Variants of a minibinder against damage-inducible protein DinB

The target was damage-inducible protein DinB from a Chloroflexota bacterium, possibly a single domain of the full protein. Its binding site was a largely helical surface, bordered by loops and a stretch of strand, that mixed charged and aromatic side chains.

Target sequence: MNEVFLDLYKHNLWANQKLLAACESLPAEVLDADAKGTYGTIRDTLVHLLAAEGRYLSAISGQEQPPADALREGDFPGVAVLKNRARVSGTALRELAESAESNELMKIERGGEQFEIPLSIFFAQAINHATEHRSHVCTILTQQGIEPPRVDIWGYWETAESTGRAYRRSRR

Starting binder, 74 residues: LYGLKEELRKIFPNEKAVIVVVRAADGIADILIQGKTEEAKELAKRYLKKTGFNINDPEILRRVAKAINESIWQ

In silico complex, binder last:
């Protein structure tokens, strides 16, 4: 088992939950805000982030059913729905990361052509993609005058709930 | 990546149309990775009609489908 690999997926699940929880209380005008250099509005970025996570999960697991017909219609399903979906997909990805063999090749289709890509690249892309879009949402929140939730790896390590230990300073 | 938006801006003059298609693109991509090509085409047609643009040019439809298909993993 690769400890870095597992920690990245534990962080991914936690970070998405943290971000989505922070977004649950946002007024519609904030959810519709965007910023130059980001993906789009907060609402559109959250939908895209989790839709893409579902596709990576499908590809990695070989399972046919991605979660969420609601994303197909281009409507916003609501942050509570996205939070539950992120819990399901993030848990599944973490479990796959616990058992993954990193040398496996996957066959995918893109643009009508078939490619063979290392499984490790799909796992890496899922983390890289999620980190990028979480940053986009946090950037928009900052520009709206809202302090974004802490979603970095140090924030994850400091929580006791899903990691088992908290980071602490030494007392004098 | 934002690559899909850039390709769609070459096709549509209206940013609202670009956003409508981008919002649909994830759902279309989900269907495409399942190998359900005809279902993906029908969904794409429904969303293109929602843009309010008259998309009767088969070349425009082909370009949109190509752009979405190339962005499946983005």

In the starting complex, binder helix 2 lay against target Asp44, His48, Ala51 and Arg55, while helix 3 met the target loop from Arg72 to Gly74. Near the binder's C-terminus, Trp73 rested among target Arg55, Tyr56, Ala59, Ile108 and Phe122. Each round made a change to the parent sequence, meaning the best design up to that point. All structures and effects on binding were computed rather than measured.

Round 1. With Y47V, the binder was predicted to bind the target far more readily. Tyr47, on binder helix 3, had lain against target Glu73 and Gly74 and hydrogen-bonded to their backbone, whereas valine made no consistent contact. Binder Ala24 and Leu43, however, now reached Glu73, suggesting that removing the bulky ring let the helices settle against this loop. The gain came even though binder Arg23 moved near the like-charged target Arg43. Y47V was carried forward.

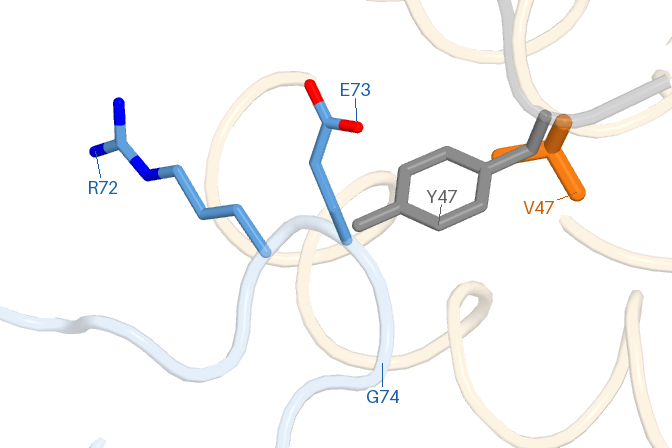
Y47V beside target Arg72, Glu73 and Gly74, with the old side chain in gray, the new one in orange and target residues in blue. These views use one predicted model apiece and draw its polar contacts as dashes; the discussion ignores those that don't recur across predictions.

Round 2. The Q34H variant's predicted affinity for the target decreased sharply. Gln34, on binder helix 2, had rested against target Glu64. The variant could not be placed reliably on the target, so the cause remained uncertain, although a rigid ring may have fitted poorly where a flexible amide had sat. Gln34 was retained.

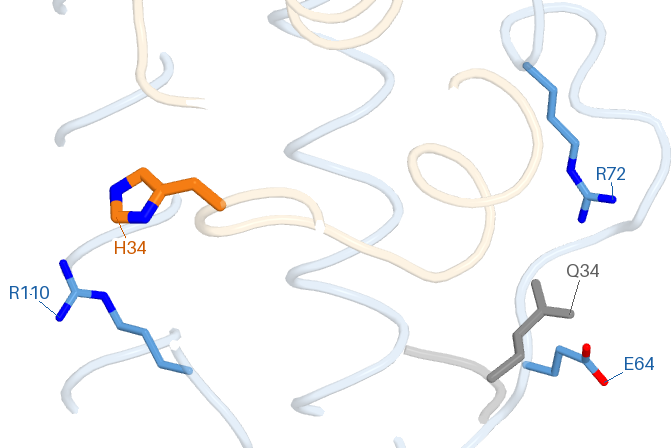
Q34H laid onto the earlier design's pose, with target Glu64, Arg72 and Arg110.

Round 3. For K5L, the finding was that modelled binding deteriorated. Lys5, on binder helix 1, had donated a hydrogen bond to the backbone of target Tyr39. Leucine has no side-chain donor and only grazed that residue, which probably left this edge of the interface less well secured. The change was dropped.

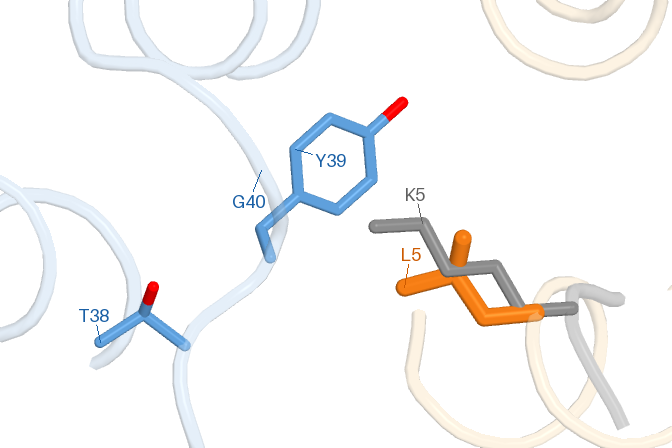
K5L next to target Thr38, Tyr39 and Gly40.

Round 4. V22W: predicted binding improved over the parent sequence. Val22, on binder helix 2, had scarcely reached target Tyr39, whereas tryptophan lay against both Tyr39 and Asp44. Binder Val47 also gained contact with target Glu73. Binder Lys5 lost its hydrogen bond, and Arg23 lost both its packing on target Asp44 and its closeness to Arg43. The broad indole plausibly supplied a better hold on the Tyr39 loop, and V22W joined the parent sequence.

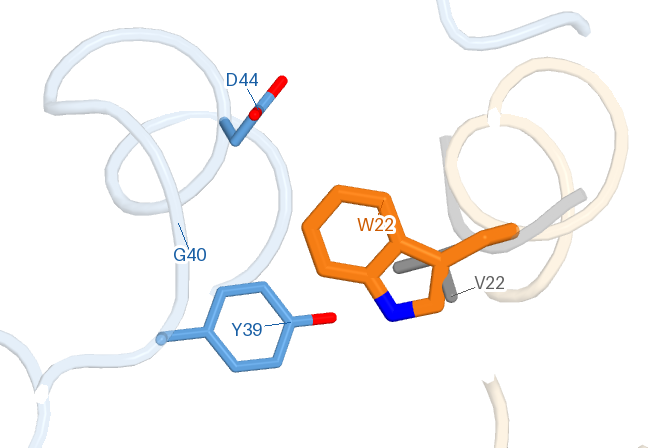
V22W with target Tyr39, Gly40 and Asp44.

Round 5. The D26Y variant's computed affinity appeared far lower than that of the parent sequence. Asp26, on binder helix 2, had hydrogen-bonded to target His48, packed against His48 and Ala51, and held Arg55 through a salt bridge and a backbone hydrogen bond. No dependable bound arrangement emerged with tyrosine, whose ring was probably too large for this closely surrounded position. Asp26 stayed.

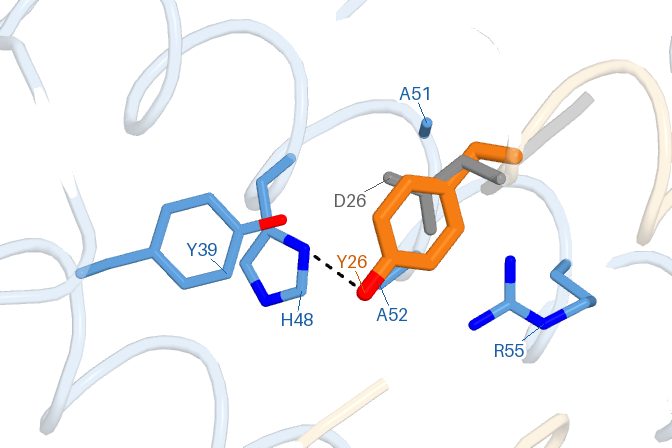
D26Y among target Tyr39, His48, Ala51, Ala52 and Arg55.

Round 6. Carrying Q74D, the binder was expected to bind the target about as before. Its terminal Gln74 had only brushed target Tyr56 and His129, while aspartate formed a backbone hydrogen bond to His129. Binder Asp30 gained packing on target Arg55 and binder Trp73 bonded to the backbone of target Glu109, but binder Val47 lost contact with target Glu73. These shifts apparently brought no net benefit, and the change was not kept.

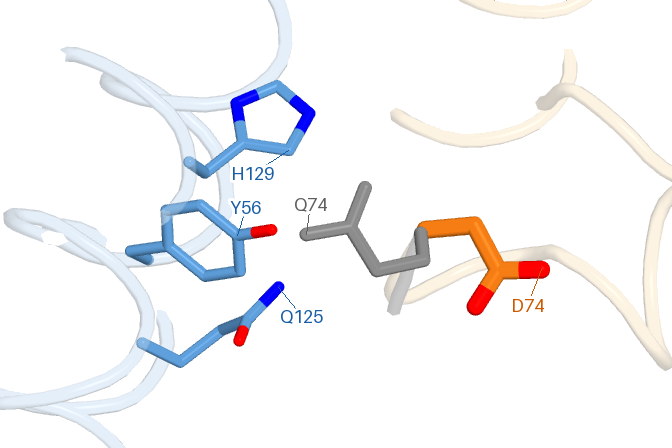
Q74D near target Tyr56, Gln125 and His129.

Round 7. The D26N variant's predicted affinity was roughly maintained. Asparagine preserved the contacts with target His48 and Ala51 and replaced the salt bridge to Arg55 with a hydrogen bond, while binder Asp30 gained packing on Arg55. Compact shape and hydrogen bonding therefore seemed to matter more at position 26 than negative charge itself. The parent sequence kept aspartate.

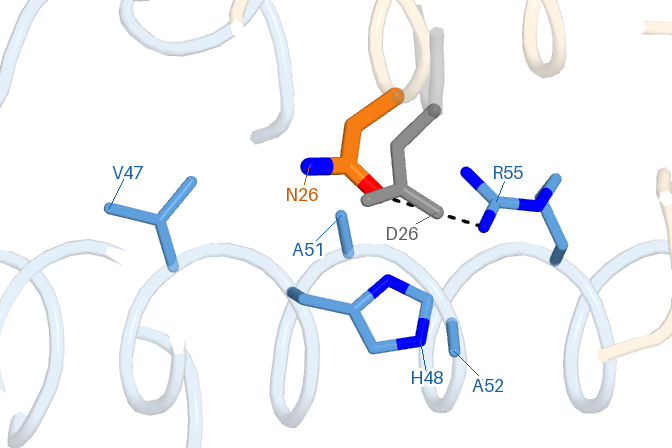
D26N with target Val47, His48, Ala51, Ala52 and Arg55.

Round 8. The result for A24D was that modelled binding deteriorated severely. The methyl group of Ala24, on binder helix 2, had sat against target Glu73, and the variant had no trustworthy placement. Aspartate would have put extra bulk and a negative charge beside that glutamate, either of which could have disrupted the fit. Alanine was retained.

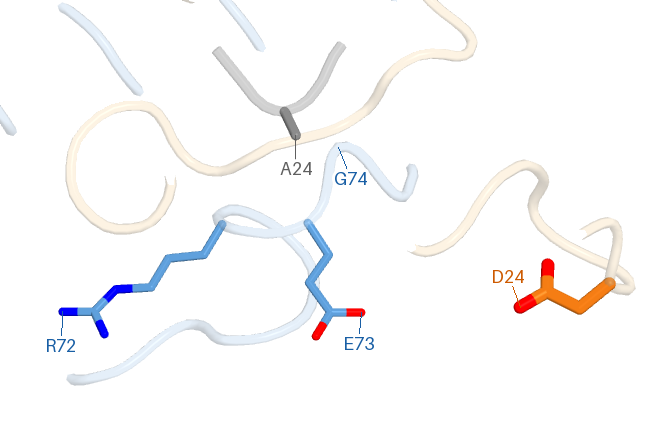
A24D superimposed on the earlier design's pose, beside target Arg72, Glu73 and Gly74.

Round 9. W22Y: predicted binding deteriorated greatly versus the parent sequence. Tyrosine still lay against target Tyr39 but no longer reached Asp44, against which binder Arg23 packed again. That loss did not explain the size of the decline, since valine had also lacked the Asp44 contact. The ring's shape or its polar hydroxyl may have suited the site poorly. Trp22 remained.

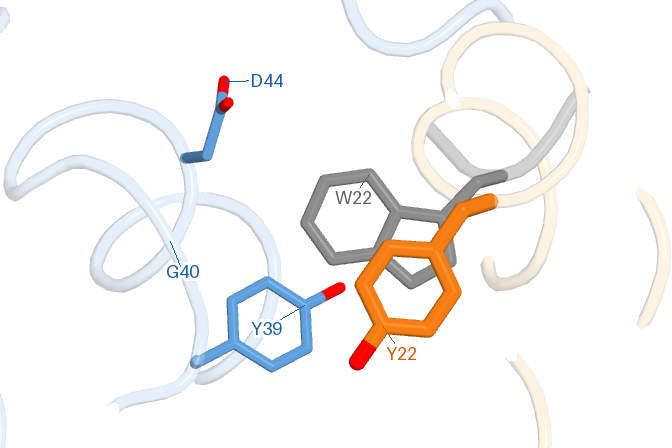
W22Y alongside target Tyr39, Gly40 and Asp44.

Round 10. For I72E, computed affinity appeared lower than for the parent sequence. Both isoleucine and glutamate, in the binder's C-terminal loop, made a backbone hydrogen bond to target Arg55, so the contacts offered no explanation. The hydrophobic side chain may have helped to position this loop and the neighbouring Trp73. The change was discarded.

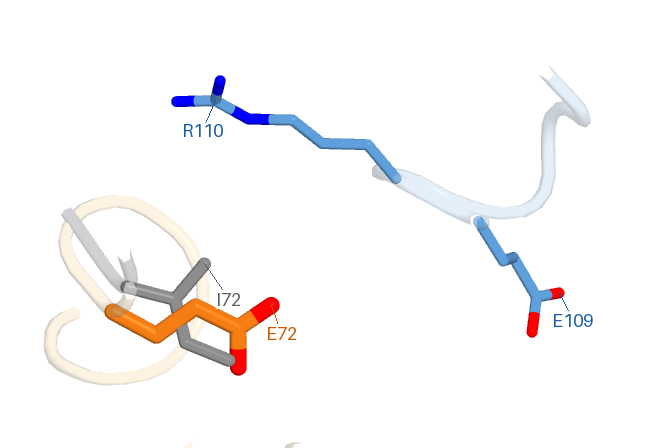
I72E near target Glu109 and Arg110.

Round 11. With A24R, the binder was predicted to bind far less readily. Arginine might in principle have paired with target Glu73, which alanine had touched, but the variant had no well-defined position on the target. Because both charges had now fared badly here, limited room was a likelier explanation than charge repulsion alone. Ala24 again stayed.

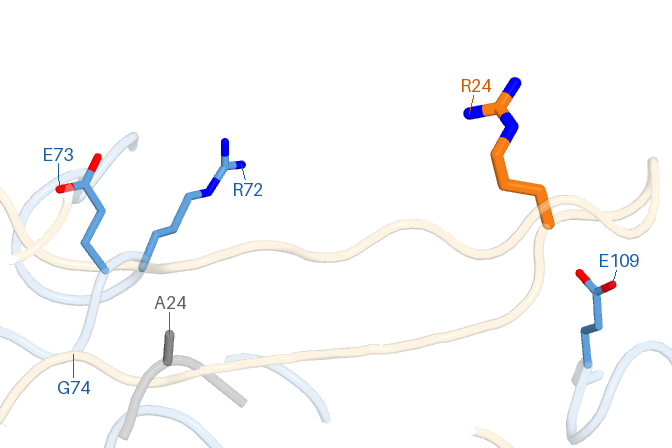
A24R laid onto the earlier design's pose, with target Arg72, Glu73, Gly74 and Glu109.

Round 12. The D26K variant's modelled affinity decreased steeply. Its bound geometry was too uncertain for contacts to be assigned, but lysine would have placed a long, positive side chain where aspartate had engaged target His48 and the positive Arg55. Together with the tyrosine and asparagine results, this pointed to a need for a short hydrogen-bond acceptor. The change was rejected.

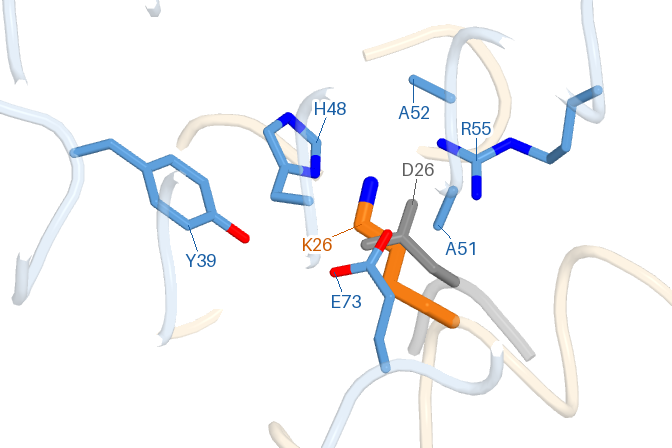
D26K among target Tyr39, His48, Ala51, Ala52, Arg55 and Glu73.

Round 13. For L1F, the upshot was that predicted binding improved. The binder's N-terminal leucine had contacted target Tyr39, and phenylalanine kept that contact while extending to His48. Binder Asp30 gained packing on target Arg55, although binder Lys36 lost a salt bridge to target Glu64. The flat ring probably suited its aromatic neighbours better than a branched aliphatic chain had. L1F was carried forward.

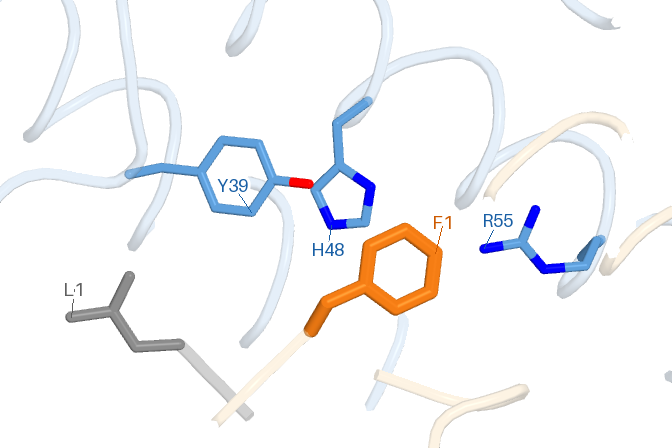
L1F with the old binder laid onto the new pose, showing target Tyr39, His48 and Arg55.

Round 14. G27L: computed binding deteriorated relative to the parent sequence. Gly27, on binder helix 2, had made only glancing contact with target Leu71 and Arg72, whereas leucine packed against Ala68 and Arg72. In exchange, binder Ala24, Asp30 and Leu43 lost their packing on target Glu73, Arg55 and Arg72, respectively. The added bulk seemed to wedge the surfaces apart, and glycine was kept.

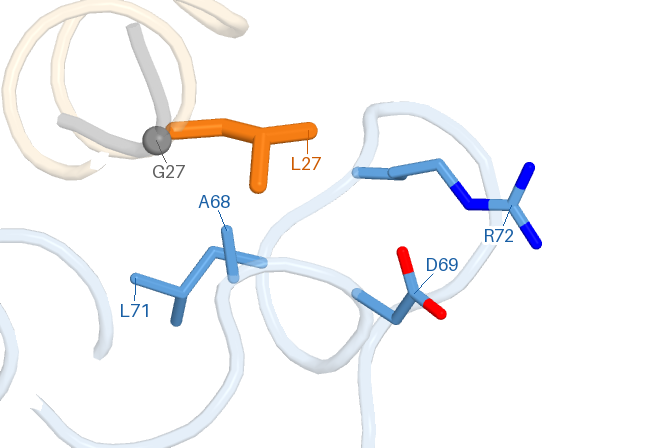
G27L facing target Ala68, Asp69, Leu71 and Arg72.

Round 15. The R23H variant's predicted affinity appeared lower than that of the parent sequence. Arg23, on binder helix 2, had formed a salt bridge with target Asp44, which histidine replaced with a hydrogen bond. Being shorter and mostly uncharged, histidine was probably a poorer partner for the carboxylate. Arginine was retained.

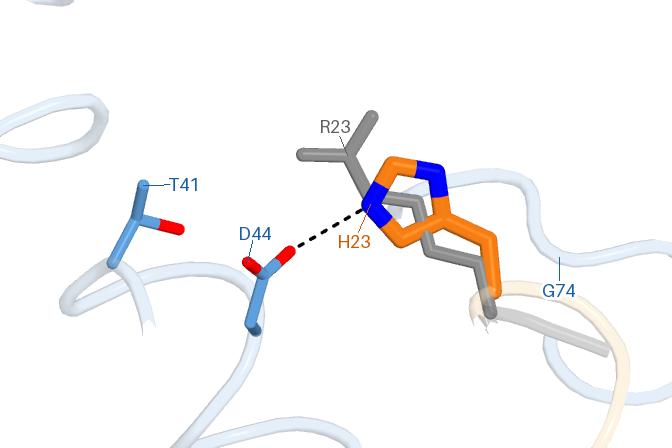
R23H with target Thr41, Asp44 and Gly74.

Round 16. Bearing T51R, the binder was expected to bind much as before. Neither threonine nor arginine made a lasting target contact from this position on binder helix 3, which likely accounted for the tolerance. Packing of binder Asp30 on target Arg55 and of binder Trp73 on target Ile108 was lost without evident cost. The change was not adopted.

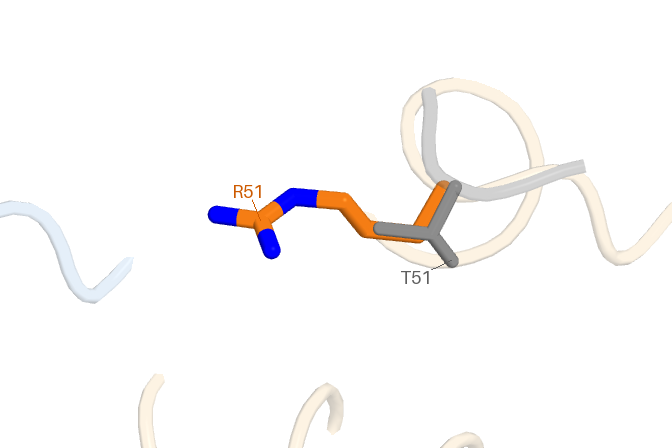
T51R, with no target residue close enough to be drawn.

The best design overall was L1F/V22W/Y47V. It was predicted to bind far better than the starting sequence, and its interface was modelled with confidence.

Final binder: FYGLKEELRKIFPNEKAVIVVWRAADGIADILIQGKTEEAKELAKRVLKKTGFNINDPEILRRVAKAINESIWQ

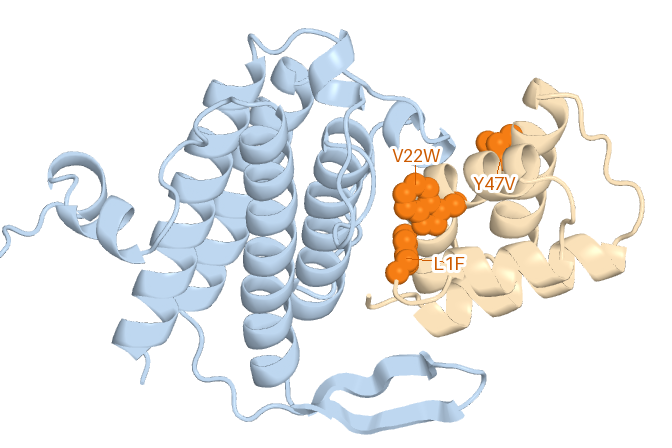
The whole final complex, with the target in pale blue, the binder in pale orange and the side chains that differ from the start as orange spheres.

Taken together, the predictions favored a binder whose helix 2 carried the polar center of the interface. They preferred a short hydrogen-bond acceptor, aspartate or asparagine, at position 26 against target His48 and Arg55, and a positive arginine at 23 against target Asp44. Beside target Tyr39 they favored large, mostly nonpolar rings, with phenylalanine at binder position 1 and tryptophan at 22. Toward the target loop from Leu71 to Gly74, smaller binder residues did best, namely Ala24, Gly27 and Val47. The final model also paired binder Arg46 and Lys50 with target Glu73, paired binder Asp30 with target Arg55, and seated binder Trp73 among target Tyr56, Ala59, Ile108 and Phe122, although those positions were never varied.

The predictions disfavored added bulk at binder positions 24, 26 and 27, tyrosine at 22 or 47, and histidine at 23 or 34. They also disfavored glutamate in place of Ile72 and, at least before Trp22 was present, leucine in place of Lys5. The changes tried at 51 and 74 made little difference. Against this target, a side chain's own contacts seemed to help only when it also left room for its neighbours to fit.